A phenylalanine on a β-strand lies at the center of a binding site on the hemimethylated DNA-binding domain-containing protein of Rhodymeniophycidae, with loops and a helical stretch around it. This protein is the target for a 66-residue minibinder. All structures and binding effects described here come from computation, and however reasonable they look, none has been measured.

Target sequence: MLAVAVADEDYRQAAQLRDAAEQLDAAHPTFALRRRLEAALSRQDFARAAALRDEIDRVNMHAVADRCKPRYPLGLVVVHRRLSYRMVLFGADYRCRAPRATAGQAWGSRRGELQPWYHAAVDERDKSTGDNIVYVAEDDCVPAPPGVQVQHPITRIMFRGLHSQRACPGYSWYVPVGNEEAENMRCVDG

Starting binder: MKIKLKFESGESIVLKDKESIEKFLDFLKKEFDRLYKDESGISYEDLSDEELLDFFKYIYSIEVVK

Predicted complex (target, then binder):
């Protein structure tokens, strides 16, 4: 039973470690930890292997969080750098969570998978199909000028309206519903 | 009930009222059919609201708060 639980954790962590290691290993002390992990696995010392994976995860997550802190708030209106779509950001991750094959469009960005990635709704005028929810790299997001609106149902589901520009001058920004940090913000109809 | 979308950034969106929750569920139904109906043969009509929310739980970081 304990060995089965460790094996399940090992599988999940091995996949995550491969993705992170590919992007972070150049200047990082994980090389020694990975050799020790390989040695522990070859000896079937699963308790030690689990401890080593936890340490590798801690080191990698610290490095990822430092490099991949999202620059843009929820509700920011951006234009896609290459496709020129108007979009509103409604979710943010520290790194790409999509499978590598699904993230193929993202490989045109300079930082690839190890940067913040956003869930975004594309303006129906720019992408009129039902395929207007996208997952975009931070490198492909360019903040839109003030007053730019996005026509999408999400702006009325997840947001109260377009910000009056007092809290974020120079940008166009929708105020999220139920966000404690946005409670004082005034809105115009967006 | 409430539906909370809490992202790795620490920011969140919280849907509290019935109308907002119904509109969000309608949005998820359309997304499910768009993404999976042709490939799987399964429609949102084959899912309860709870199953639908659970399907999108990790994509949109959904938490249902009762």
């Amino acid at each position: 039973m304990l060995a089965v639980a460790v094996a399940d954790e090992d599988y999940r962590q091995a996949a995550q470690l491969r993705d992170a290691a590919e992007q972070l290993d150049a200047a990082h002390p994980t090389f020694a930890l990975r050799r020790r992990l390989e040695a522990a696995l070859s000896r079937q010392d699963f308790a030690r292997a689990a401890a080593l994976r936890d340490e590798i995860d801690r080191v990698n997550m610290h490095a990822v969080a430092d490099r991949c802190k999202p620059r843009y708030p929820l509700g920011l209106v951006v234009v896609h750098r290459r496709l020129s779509y108007r979009m509103v950001l409604f979710g943010a991750d520290y790194r790409c969570r999509a499978p590598r094959a699904t993230a193929g469009q993202a490989w045109g960005s300079r930082r690839g998978e190890l940067q913040p990635w956003y869930h975004a709704a594309v303006d129906e005028r720019d992408k009129s199909t039902g395929d207007n929810i996208v997952y975009v790299a931070e490198d492909d997001c360019v903040p839109a000028p003030p007053g730019v609106q996005v026509q999408h149902p999400i702006t009325r589901i997840m947001f109260r309206g377009l910000h009056s520009q007092r809290a974020c001058p120079g940008y166009s920004w929708y105020v999220p519903v139920g966000n404690e940090e946005a409670e004082n913000m005034r809105c115009v109809d967006g | 009930m409430k539906i909370k979308l809490k992202f790795e950034s620490g920011e969140s969106i919280v849907l509290k009222d019935k109308e907002s929750i119904e509109k969000f569920l309608d949005f998820l139904k359309k997304e499910f059919d768009r993404l999976y109906k042709d490939e799987s043969g399964i429609s949102y009509e084959d899912l309860s609201d709870e199953e639908l929310l659970d399907f999108f739980k990790y994509i949109y970081s959904i938490e249902v708060v009762k």

The binder starts with its first two strands against target L74, F90 and M158, and its first helix along target I154 and I157. Residues numbered 70 and above always belong to the target, and lower numbers belong to the binder unless marked otherwise. Each design is made from, and compared with, the best binder so far, called the template.

Y58A removes a ring from the binder's second helix, where Y58 forms a backbone hydrogen bond with target R97. Predicted affinity is about the same, and the template stays. The variant has no reliable pose, so what the alanine touches is unknown.

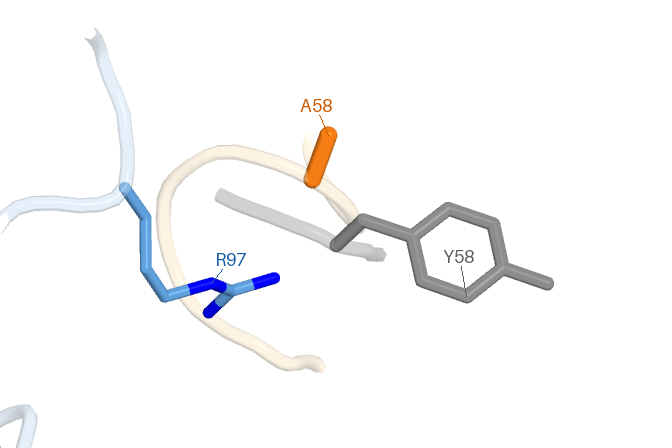
Y58A near R97, with the old side chain in gray, the new one in orange and the target's residues in blue. Each close-up shows one of several predicted models, with close polar atoms joined by dashes; the text follows the consensus of the predictions, so the two can differ.

V14T+I59R changes two positions. V14, on the second strand, pairs with the backbone of V177 and touches G178, while I59, on the second helix, has a backbone hydrogen bond to H119. Predicted affinity rises sharply, and this design becomes the template. T14 keeps the backbone pairing, and R59 forms a salt bridge with D131 and lies against I133. Nearby, F7 gains H119 and E8 gains R97. The new charge pair is a plausible cause, but the two replacements cannot be credited separately.

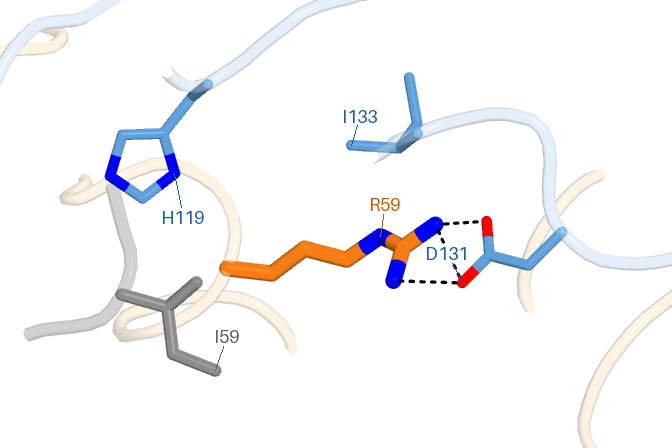
I59R with target H119, D131 and I133.

E8I puts a branched hydrocarbon in the loop between the strands. E8 hydrogen-bonds to the backbone of A92 and Y94 and forms a salt bridge with R97, though it sits close to the like charge of D93. The design underperforms badly in silico. No dependable pose emerges, but an isoleucine side chain cannot make hydrogen bonds and probably suits this polar patch poorly.

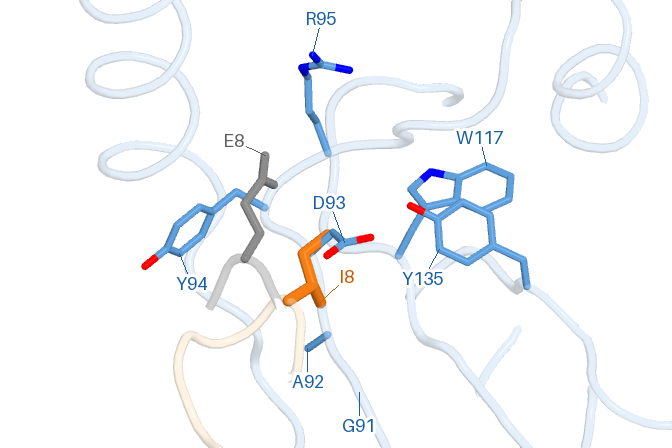
E8I, overlaid on the earlier pose, beside target A92, D93 and Y94.

L5Q makes a first-strand leucine that rests on M158 polar. The result is expected to be a much weaker binder. Q5 still reaches M158, but T14 loses its pairing with V177. An amide is likely costly to bury against methionine, and may also disturb the binder's core.

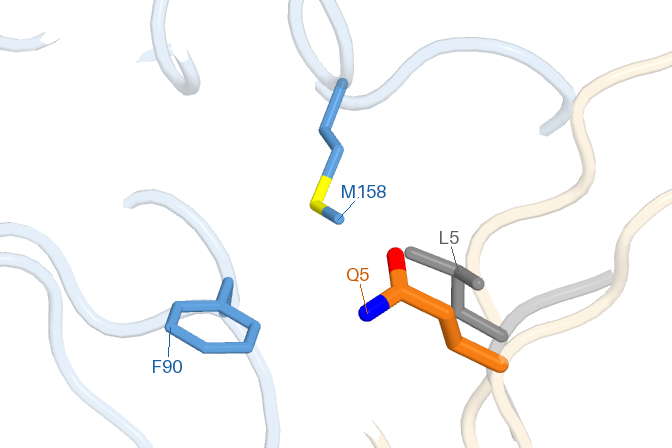
L5Q with target F90 and M158.

K23E reverses a charge on the first helix, where the lysine only grazes I157. Predicted affinity hardly moves, and the replacement is not kept. E23 forms a salt bridge with R156 and contacts I157. At the rim of an interface, such a pair may only repay the cost of displacing water.

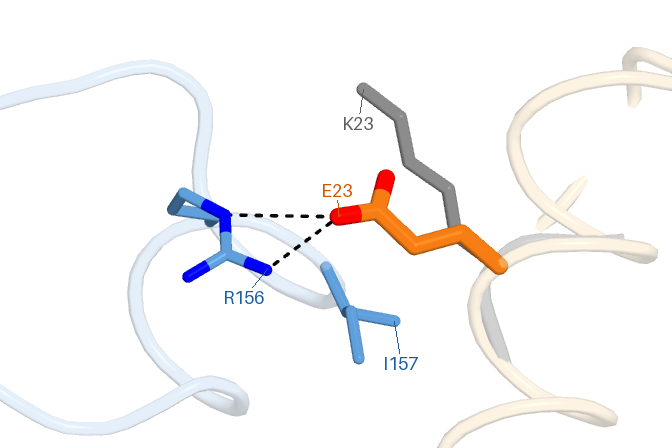
K23E with target R156 and I157.

I13T alters a second-strand residue that nestles among L74, F90, M158, F159 and V177. Predicted affinity falls steeply. Of those partners, threonine retains only M158. Being shorter and carrying a hydroxyl, it probably leaves this hydrophobic pocket underfilled.

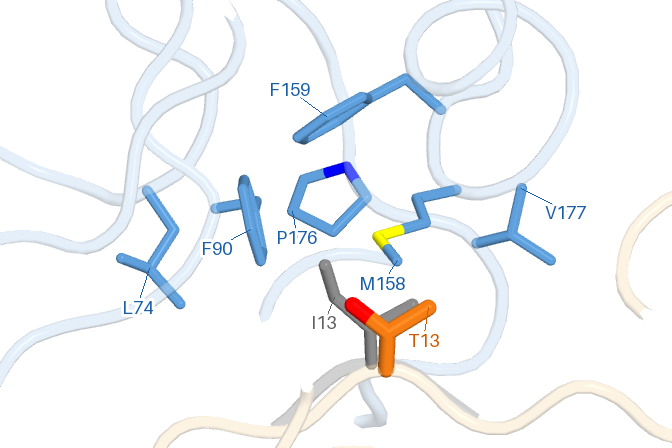
I13T amid target L74, F90, M158, F159 and V177.

L5V+R59W shortens the leucine on M158 and exchanges the arginine that contacts D131 and I133 for an aromatic residue. Predicted affinity is far lower. The pose shifts, with V5 still on M158 and W59 against A98, H119 and Y135. Both the R59–D131 and E8–R97 salt bridges disappear, which may explain the loss, although the valine could contribute too.

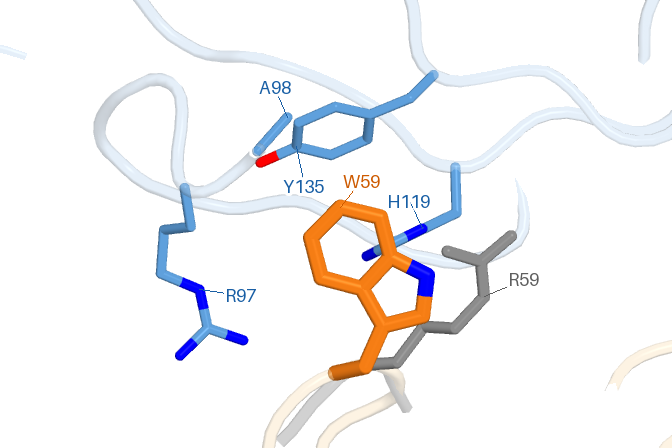
R59W near target A98, H119 and Y135, with the old binder overlaid on the new pose.

Y60L replaces a second-helix tyrosine that lies on F90 and M158. In silico, the design underperforms the template by a wide margin. L60 keeps F90 but trades M158 for I133, while R59 loses I133 and T14 loses its bond to V177. The tyrosine ring seems to span F90 and M158 in a way that leucine cannot.

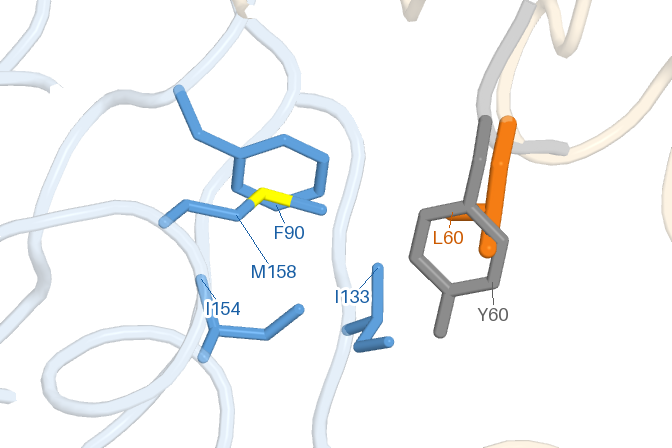
Y60L with target F90, I133 and M158.

F7H+E31V combines replacements on the first strand and first helix. F7 sits against F90, G91 and H119, and E31 is near the like charge of D131. Predicted affinity decreases greatly. H7 turns to P70, L74 and A92, V31 touches D131, and binder S9 loses its backbone pairing with A92. Pulling the ring off F90 plausibly outweighs any relief of repulsion, but neither replacement is tested alone.

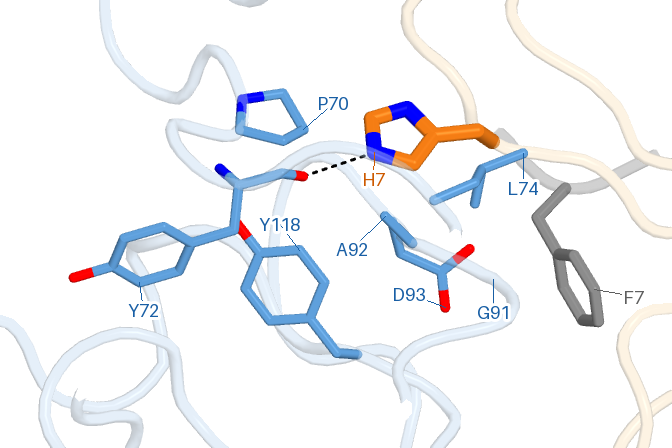
F7H with target P70, L74 and A92.

F7W enlarges the same ring over F90, G91 and H119. Predicted affinity increases, and the design is the new template. W7 keeps all three contacts and adds a hydrogen bond to the backbone of F90. The indole likely helps by supplying an NH donor while preserving a broad aromatic face.

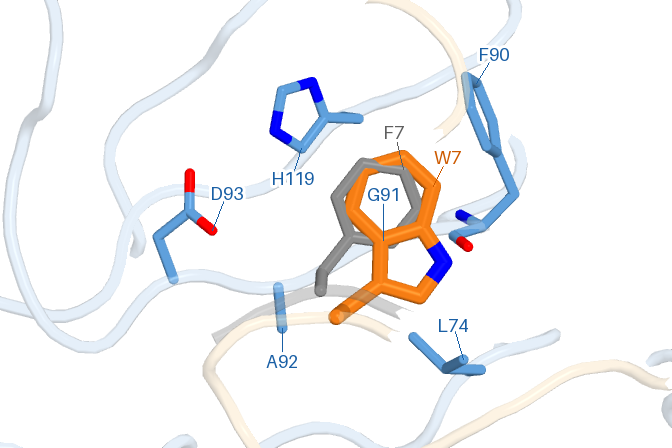
F7W with target F90, G91 and H119.

E11D+Y60R shortens a second-strand glutamate that leans on L74 and puts a charge in place of the tyrosine on F90 and M158. This is expected to be a far weaker binder. D11 still touches L74, but R60 leaves both hydrophobic partners for I133 and a salt bridge with D131, and W7 loses its bond to F90. Given the Y60L result, the missing tyrosine is the likelier cause, though the aspartate may share the blame.

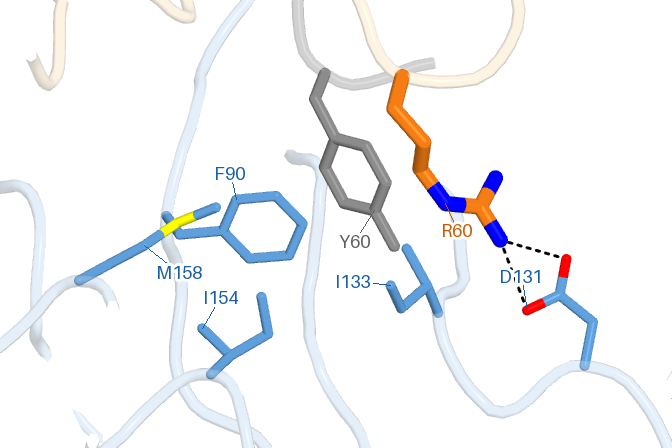
Y60R with target F90, D131, I133 and M158.

E8D+E11T shortens two glutamates, the one among D93, Y94 and R97 and the one on L74. Predicted affinity is essentially level, so the template stands. D8 retains the bond to the Y94 backbone, the R97 salt bridge and the unfavorable closeness to D93, and T11 stays on L74. With the local chemistry preserved, the pair appears tolerated.

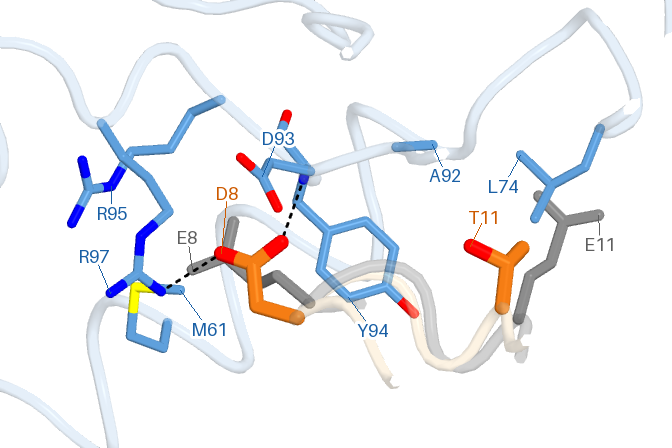
E8D+E11T with target L74, D93, Y94 and R97.

E8F brings an aromatic ring to the loop position where glutamate bonds to Y94 and R97 and abuts D93. Predicted affinity falls a long way. F8 lies against target M61 and R97, with neither the hydrogen bond nor the salt bridge. As with isoleucine, a nonpolar side chain seems unable to make up for the polar contacts.

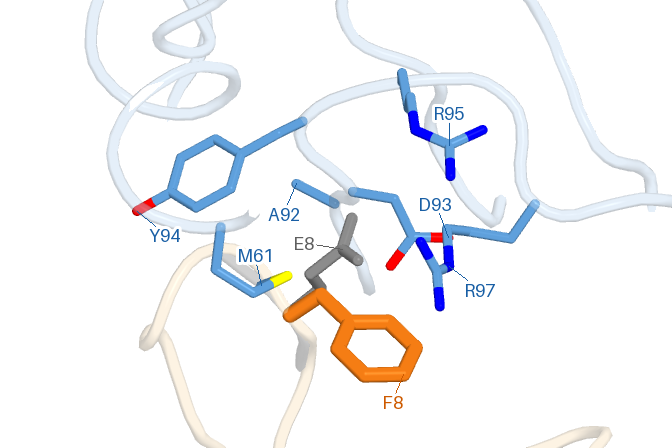
E8F with target M61, D93, Y94 and R97.

E8S gives that glutamate, with the same partners D93, Y94 and R97, a small neutral substitute. The design outperforms the template in silico and takes its place. S8 keeps a hydrogen bond to the Y94 backbone and bonds to D93 as well, while W7 gains A92 and S9 gains P70. The R97 salt bridge and the T14–V177 pairing are lost. Turning repulsion from D93 into a hydrogen bond is the probable gain.

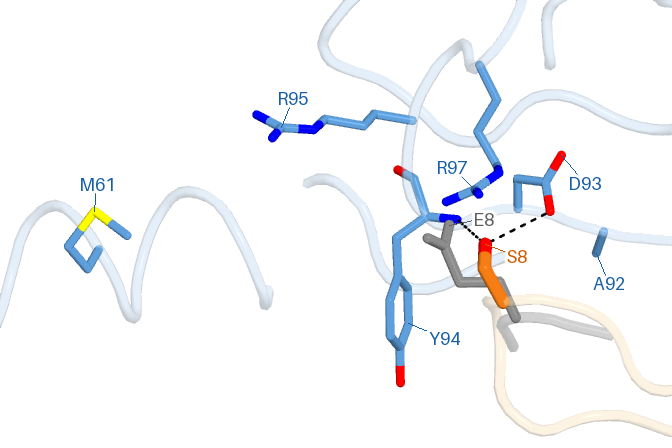
E8S with target D93, Y94 and R97.

S61Q+K66N changes two residues in the binder's tail, neither in steady contact with the target. Predicted affinity shows no real change, and the pair is not carried forward. Q61 and N66 also stay clear of the target, which would account for this.

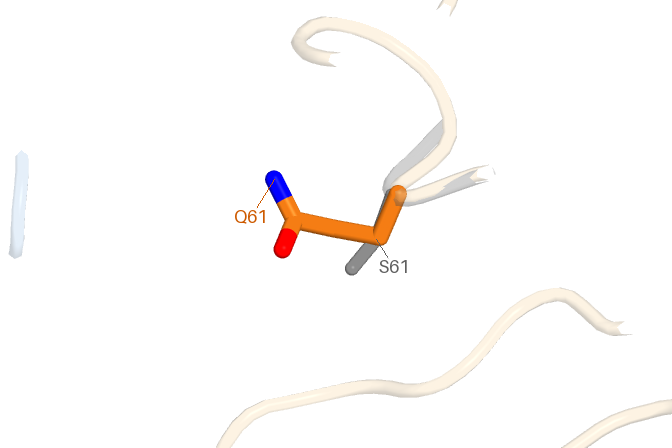
S61Q, with no target residue near enough to draw.

F32Q replaces a first-helix phenylalanine that has no lasting target contact. The design performs much like the template in silico and is set aside. Q32 finds no partner either, so the interface appears not to depend on this ring.

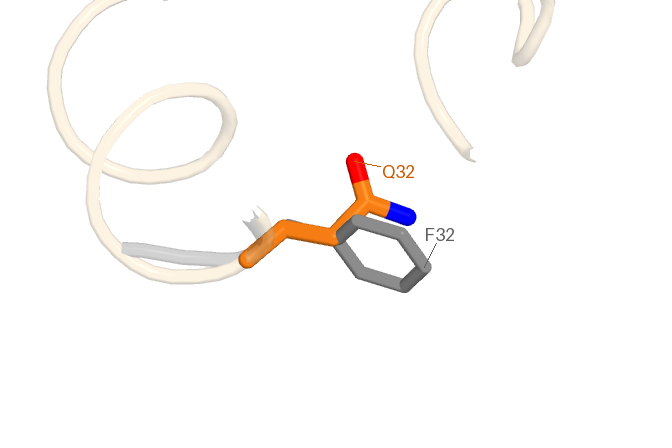
F32Q, with the old binder overlaid on the new pose and no target residue near enough to draw.

F24L swaps the first-helix ring that rests on I157 for an aliphatic side chain. Predicted affinity is lower. L24 still touches I157, and binder L15 gains V177, so the contacts do not explain the decrease. Leucine may simply fill the space less well.

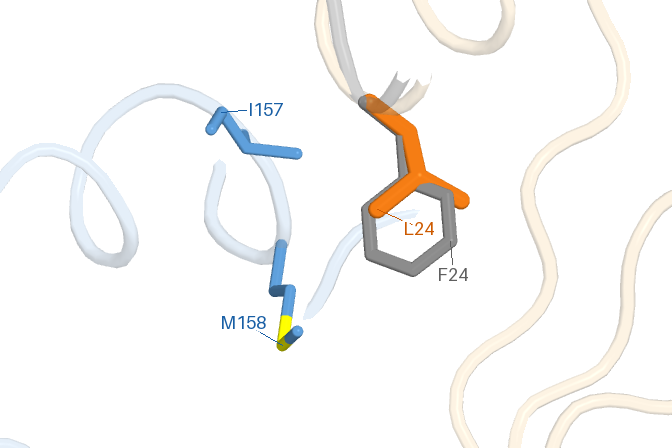
F24L with target I157 and M158.

E11G removes the side chain that leans on L74. The design is expected to be a weaker binder and is not kept. G11 scarcely reaches L74 and W7 loses A92, although T14 regains its pairing with V177. Since threonine is tolerated here alongside E8D, the likely need is for some side chain to cover L74 and steady the strand, whether charged or not.

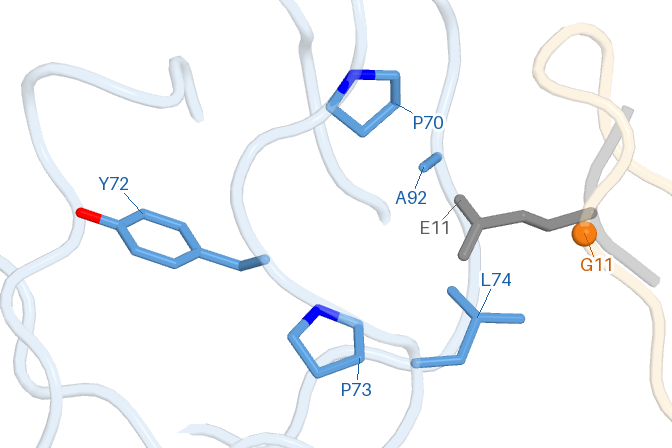
E11G with target P70, L74 and A92.

The best design overall carries F7W+E8S+V14T+I59R. Its predicted affinity is far higher than that of the starting binder, and its interface is modelled with confidence.

Final binder: MKIKLKWSSGESITLKDKESIEKFLDFLKKEFDRLYKDESGISYEDLSDEELLDFFKYRYSIEVVK

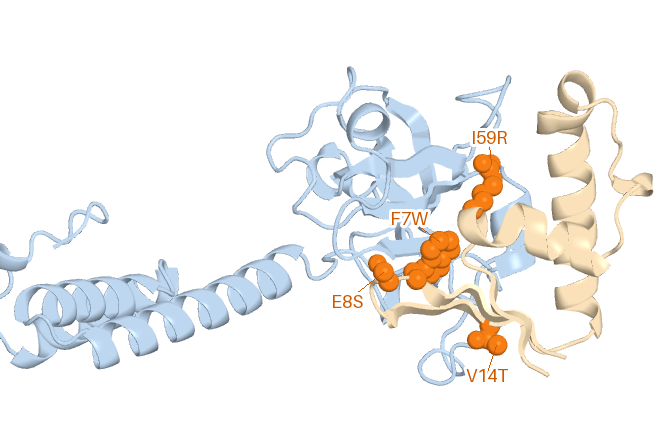
The final complex, with the target in pale blue, the binder in pale orange and the side chains that differ from the start as orange spheres.

For this target, the predictions favor full hydrophobic coverage of L74, F90, M158 and F159, shared among binder L5, I13 and Y60, with F24 on I157. Position 7 does best with tryptophan, which covers F90 and hydrogen-bonds to its backbone. Position 8 favors a small, neutral hydrogen-bonding side chain beside D93 and Y94, and position 11 needs enough side chain to reach L74. Arginine at 59, facing D131, is part of the largest predicted gain, though it arrives together with T14. The replacements to avoid are smaller or more polar residues in the hydrophobic center, nonpolar residues at 8 and glycine at 11. An added salt bridge to R156, or changes at 32, 61 and 66, bring no predicted benefit in the forms tried.